Client: What does the starting design look like? It is a nanobody against a colicin/pyocin immunity protein from Actinomycetes, with residues numbered sequentially along each chain rather than by an antibody scheme.

Target sequence: MIESELRARCLELVHMIRSGAGSEEEGDRYFEELQRIKPNPNWADIMFYRFPDLSDEEVVEEGLAYRPMAL

Starting nanobody: QVQLVETGGGLVQAGGSLRLSCVASGGTISSLAMGWFRQAPGKERDFVAGISPGGTSTYYQDSVKGRFTISRDNAKNTVYLQMNSLKPEDTAVYYCKATWFLRSPGGRFLYVWGRGTLVTVSS

A model of the two together, with the target as the first chain:
Amino acid sequence: MIESELRARCLELVHMIRSGAGSEEEGDRYFEELQRIKPNPNWADIMFYRFPDLSDEEVVEEGLAYRPMAL
Amino acid sequence: QVQLVETGGGLVQAGGSLRLSCVASGGTISSLAMGWFRQAPGKERDFVAGISPGGTSTYYQDSVKGRFTISRDNAKNTVYLQMNSLKPEDTAVYYCKATWFLRSPGGRFLYVWGRGTLVTVSS
């Protein structure tokens, strides 16, 4: 899957999660897919707990930019 | 636990407008995705509109785009659905839904539904 297709899929998943359109089970599956595309411990914080609120596009950009801290 | 109560439903002529309100109690809605669903007689409950926790992103089913507007006022713990240019096909019970992600090592979505408010659009 090319990078632009991956970003588009992440945006779709973020839309579905943050709209609340799906069932609880569907929301869990969307979140699992998002974590498979880009492992990021901060996805939920980015999507639900940021102040000021982010657009879905900003959520995707920040989520995909995550880099584990070097130790 | 958050509890949701919808108001503003009623009977309206086609072409008319209604504004629905969803007031939350037992918790704040500032970290919750909020949405409206509707269920027509004999149909399944369908998504209508959603709004992100801070209101920056909004989402609409295609059949309501341009006619319905979702908004939120986190200080009043309330979500609104402004419904304009109403059609008989919009007749349904409208439900408010809150969705959030519970922070924990397993993480999971939680949500709560309101009781619903009936909207009837006569031709």

Consultant: All structures and binding outcomes here are computed, and none has been checked by experiment. The nanobody's CDR2 hydrogen-bonds to target D53 through S52, G54, G55 and T56, while its Y59 lies against target H15, R18 and S19 and bonds to D56. In CDR3, F101 and F109 cover a hydrophobic patch around target F31 and F48, K97 bonds to the backbone of target G20 and G22, and R103 forms a salt bridge with target D45. Framework residues F37 and F47 rest on target A21.

Client: How does the mutant I51L+S52T+Y111E compare with the start?

Consultant: It ranks far worse, with no reliable binding pose. In CDR3, Y111 lies against target E24, so a glutamate there may be repelled. The CDR2 swaps could also disturb the bond from S52 to target D53.

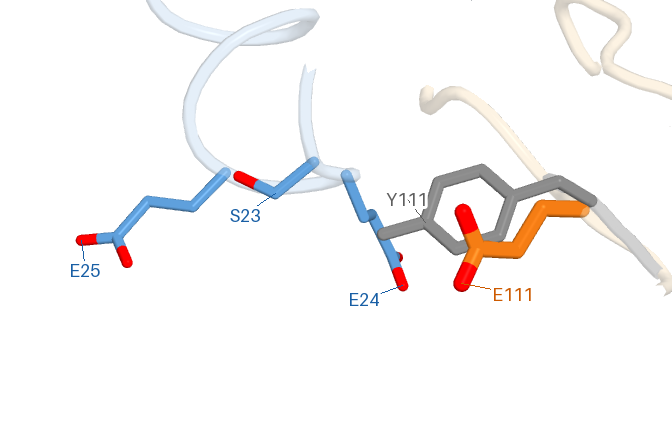
Y111E laid onto the earlier pose near target S23, E24 and E25, with the old side chain gray, the new one orange and target residues blue. Each close-up shows one of several predicted models, with close polar atoms joined by dashes; the text follows the consensus of the predictions, so the two can differ.

Client: What about A33S+F101Y?

Consultant: This mutant is predicted to bind more tightly and becomes the running best. In CDR1, A33 only rests against target R18, whereas serine hydrogen-bonds to its backbone. Y101 keeps the phenylalanine's contacts with target F31, A44, F48 and Y49. The new bond is a plausible cause, though the swaps are not separated.

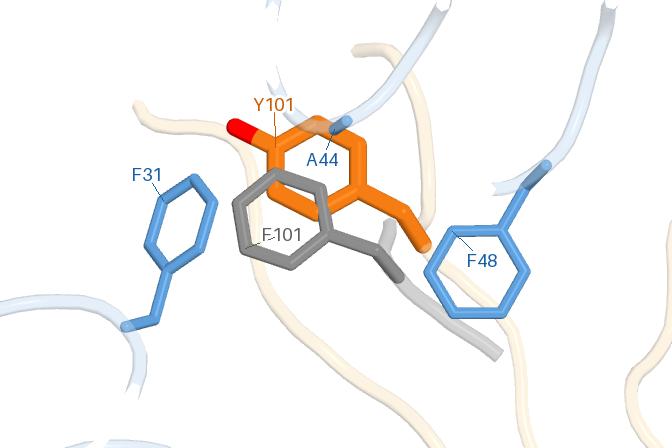
F101Y with target F31, A44 and F48.

Client: Next is S30V+G54R+F109L.

Consultant: It ranks worse than the running best. R54 keeps the backbone bond to target D53 and adds contacts with R50 and F51, but V30 loses a marginal CDR1 contact. L109 still reaches target I17 and F48 and picks up G27, yet gives up F31. Leucine may cover this aromatic patch less well than a ring.

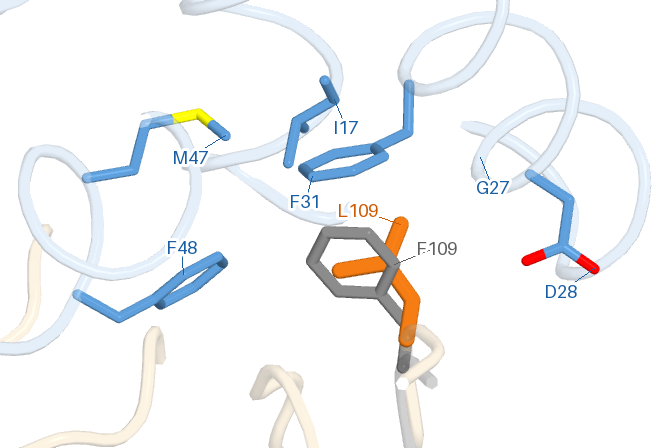
F109L with target I17, G27, D28, F31, M47 and F48.

Client: And I51Y+G54F+Y59D, all in CDR2?

Consultant: The calculation strongly disfavors it and finds no dependable pose. Aspartate removes the Y59 ring from target H15, R18 and S19 and brings negative charge toward target D56. The two new aromatics might also distort the loop that holds target D53.

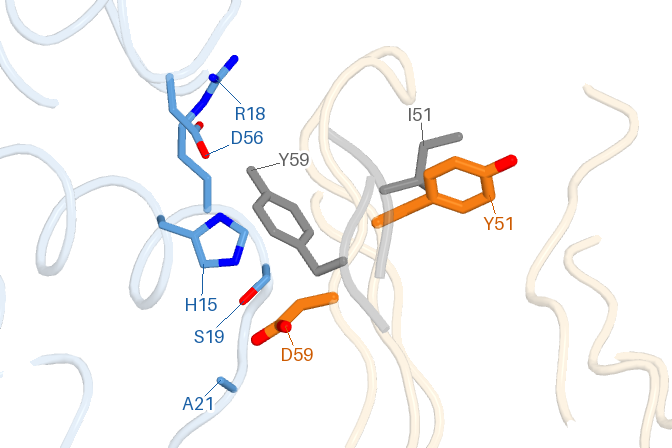
Y59D and I51Y with target H15, R18, S19, A21 and D56.

Client: How does Y59F+K97I+Y101H fare?

Consultant: It is predicted to bind much more weakly, and its placement is uncertain. F59 lacks the hydroxyl for bonding to target D56, I97 lacks the amine for the backbone of target G20 and G22, and H101 offers the hydrophobic patch a smaller, more polar ring. Any of these could matter.

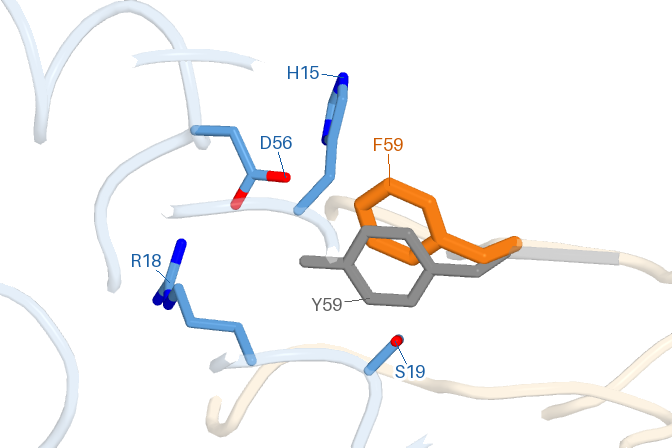
Y59F laid onto the earlier pose near target H15, R18, S19 and D56.

Client: What happens with S31T+P53S+F109S?

Consultant: These swaps are predicted to be deleterious. T31 still touches target Y49, but S53 only grazes F48, which the proline sits against. S109 trades packing on target I17, F31 and F48 for hydrogen bonds to D28, and the binder's K97 loses its bond to target G22. Polar contacts apparently do not repay the lost hydrophobic cover.

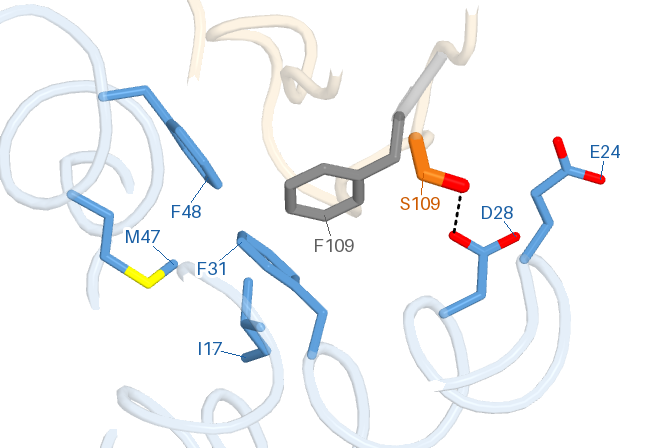
F109S with target I17, E24, D28, F31, M47 and F48.

Client: And S33G+G55S?

Consultant: This mutant ranks worse. Glycine removes the S33 bond to the backbone of target R18. In CDR2, both position 55 and S52 lose their bonds to target D53, despite some new packing on R18. The turn may need glycine's backbone freedom at 55, although either swap could be responsible.

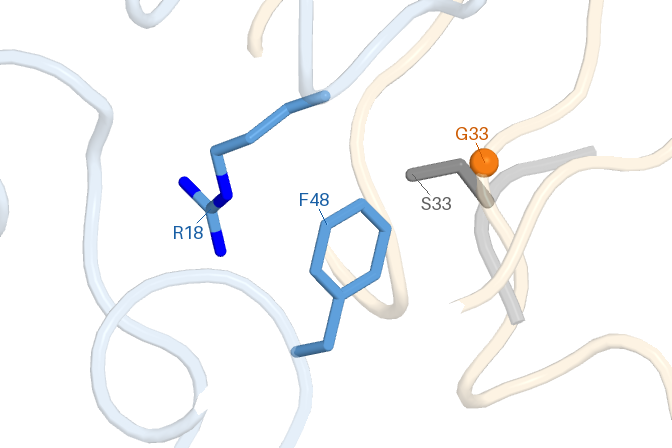
S33G with target R18 and F48.

Client: What does Y59D+K97Y do?

Consultant: Predicted binding is much weaker. Of the tyrosine's target partners, D59 keeps only H15, losing R18, S19 and D56. Y97 bonds to the backbone of target S19 and G20 instead of G20 and G22. The binder's F37 leaves target A21 and its S52 lets go of D53, suggesting a wider shift of the interface.

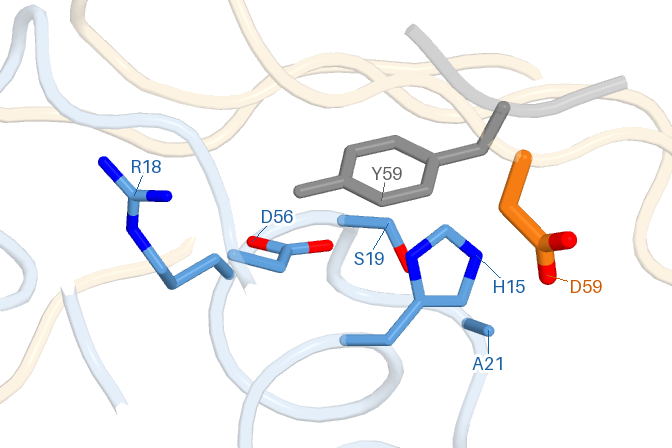
Y59D with target H15, R18, S19, A21 and D56.

Client: How about T99V+L110I+Y111S, all in CDR3?

Consultant: The calculation favors it, so it becomes the running best. Where Y111 just leans on target E24, serine hydrogen-bonds to it through both backbone and side chain. V99 and I110 make only faint contacts, but the binder's F109 gains packing on target G27 and D28 and a backbone bond to D28. A smaller residue at 111 may let the loop settle closer, though the other swaps could contribute.

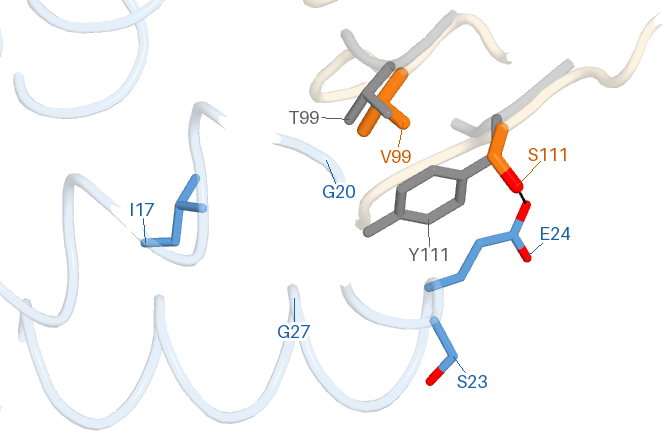
Y111S and T99V with target I17, G20, S23, E24 and G27.

Client: Next is Y101L+R103Y+S111Y.

Consultant: It is predicted to bind more weakly. L101 keeps the same target partners, but Y103 lies on target Y49 without the salt bridge to D45. With tyrosine back at 111, serine's bonds to target E24 give way to one with its backbone, and F109 loses its bond to target D28. The lost polar contacts seem the likelier cause.

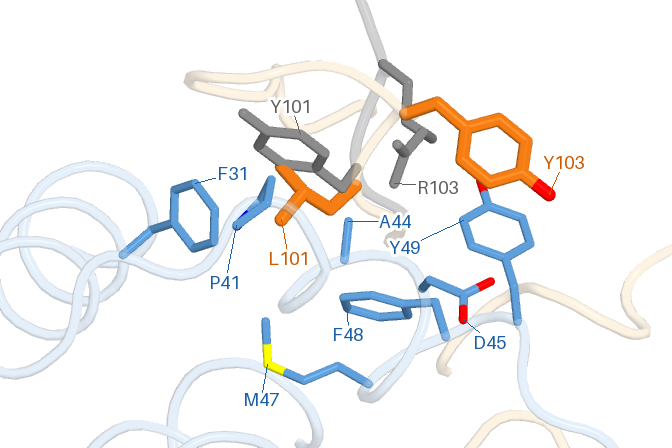
Y101L and R103Y with target F31, P41, A44, D45, M47, F48 and Y49.

Client: And S57D+V99H+S111K?

Consultant: The calculation disfavors this mutant. In CDR2, S57 bonds to both backbone and side chain of target D56; aspartate keeps only the backbone bond and puts like charges close together. K111 touches target E24 without hydrogen-bonding, despite its opposite charge, and the F109 bond to target D28 disappears. H99 gains a bond to the backbone of target I17, apparently too little to compensate.

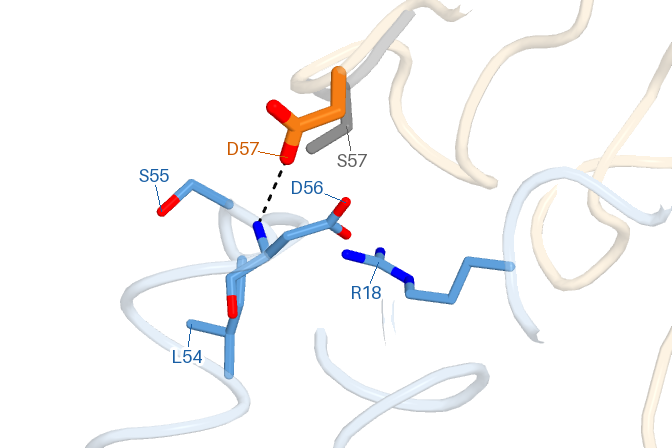
S57D with target R18, L54, S55 and D56.

Client: What about P53L+T56L+Y59G?

Consultant: It ranks far worse and yields no trustworthy pose. These CDR2 swaps remove the proline resting on target F48, the threonine hydroxyl bonding to target D53, and the whole Y59 side chain. Together they probably undo much of the loop's hold.

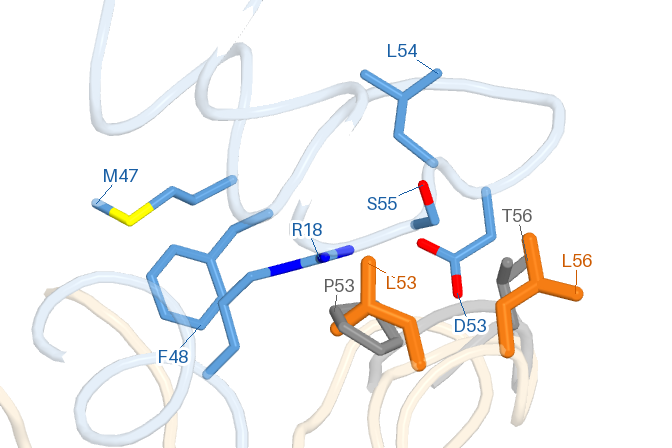
T56L and P53L with target R18, M47, F48, D53, L54 and S55.

Client: How does S31T+G50Q+Y59R do?

Consultant: It is predicted to be strongly deleterious. T31 keeps target Y49, and Q50 in CDR2 adds packing on target R18 and S19. R59 bonds to target H15 but abandons R18, S19 and D56, while the binder's T56 loses target L54 and S55. Arginine seems a poor substitute for the flat ring, and glutamine may crowd the loop.

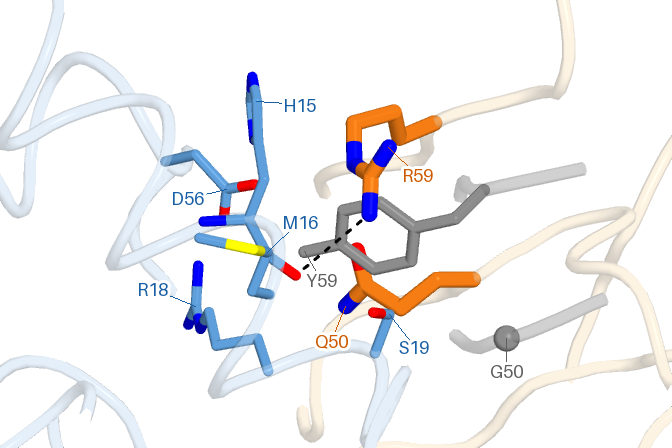
Y59R and G50Q with target H15, M16, R18, S19 and D56.

Client: And P53F+Y59T+I110F?

Consultant: The mutant ranks far worse, without a credible pose. Threonine has a hydroxyl but is probably too short to span target H15, R18, S19 and D56 as Y59 does. The new phenylalanines also add bulk beside target F48 and E24, so the cause remains open.

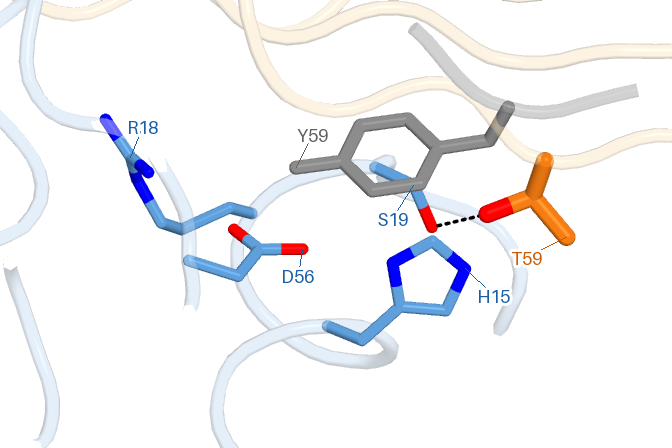
Y59T with target H15, R18, S19 and D56.

Client: What does T28S+T56S+L102S give?

Consultant: Predicted binding is tighter, making this the running best. Positions 28 in CDR1 and 102 in CDR3 have no lasting target contact before or after. S56 keeps the backbone-mediated bonds to target D53 but loses the bond between side chains and the contact with S55. The binder's F47 and V99 gain packing on target S19 and G20, respectively. These contacts do not clearly explain the gain.

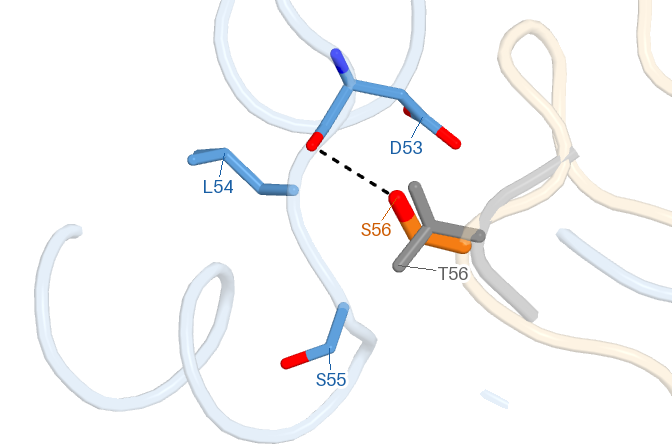
T56S with target D53, L54 and S55.

Client: How about S52N+V99G+Y101H?

Consultant: It is strongly disfavored by the calculation, which cannot place it with confidence. Asparagine may not reproduce the S52 bond to target D53, glycine removes the side chain lying on target G20, and histidine makes position 101 more polar against target F31, A44 and F48.

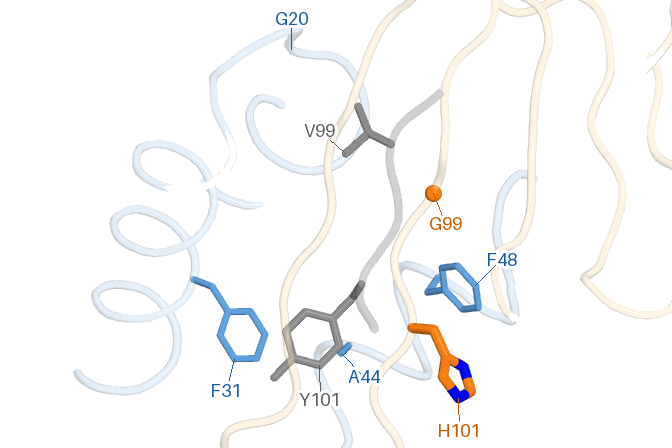
Y101H and V99G with target G20, F31, A44 and F48.

Client: And R108N+I110A+S111G?

Consultant: This mutant is predicted to bind far more weakly, with no convincing pose. R108 and I110 only brush target D28 and E24, while glycine removes the S111 hydroxyl that bonds to E24. Such modest contacts hardly explain so large a drop; the shape of CDR3 may change too.

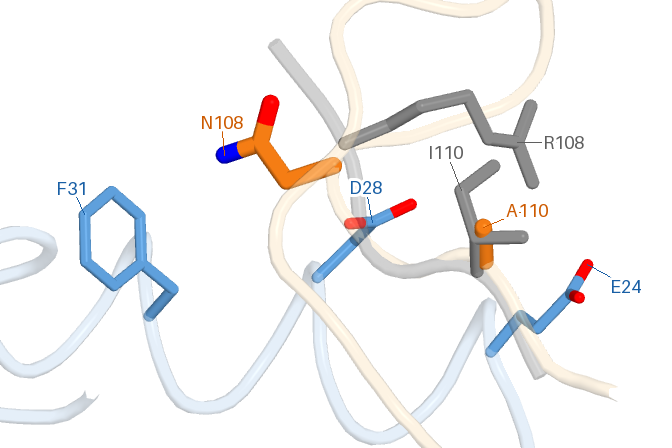
R108N and I110A laid onto the earlier pose near target E24, D28 and F31.

Client: Which design is best overall?

Consultant: The one carrying A33S+F101Y, T99V+L110I+Y111S and T28S+T56S+L102S. It ranks far better than the start and has a confidently predicted interface.

Final nanobody: QVQLVETGGGLVQAGGSLRLSCVASGGSISSLSMGWFRQAPGKERDFVAGISPGGSSTYYQDSVKGRFTISRDNAKNTVYLQMNSLKPEDTAVYYCKAVWYSRSPGGRFISVWGRGTLVTVSS

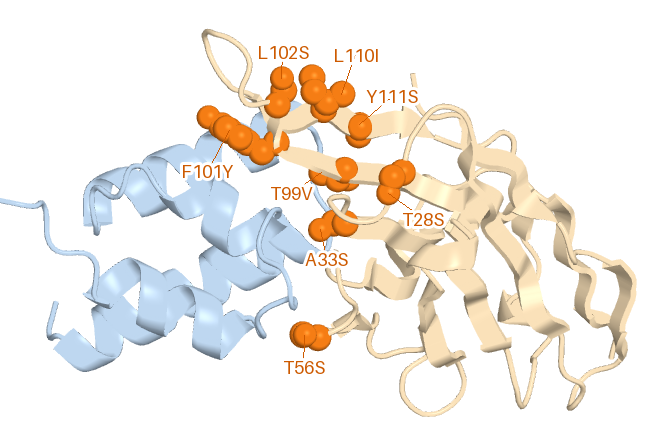
The final complex, with the target pale blue, the binder pale orange and side chains that differ from the start as orange spheres.

Client: So what does this target want from a binder?

Consultant: The swaps always come in groups, so preferences at single positions are inferences. The predictions favor hydrophobic cover over target I17, F31, A44 and F48, supplied by the binder's P53, Y101 and F109. They also favor Y59, spanning target H15, R18 and S19 and bonding to D56; every mutant replacing it ranks far worse.

Around these, the predictions favor small hydrogen-bonding residues: S33 for the backbone of target R18, S52 and S56 with the G54 and G55 turn for target D53, S57 for target D56, and S111 for target E24. The best design also keeps K97 at the backbone of target G20 and G22, R103 paired with target D45, and framework F37 and F47 on target A21.

The predictions argue against acidic side chains facing target E24 or D56, smaller or more polar residues at binder 109, histidine at 101, and added bulk in the CDR2 turn.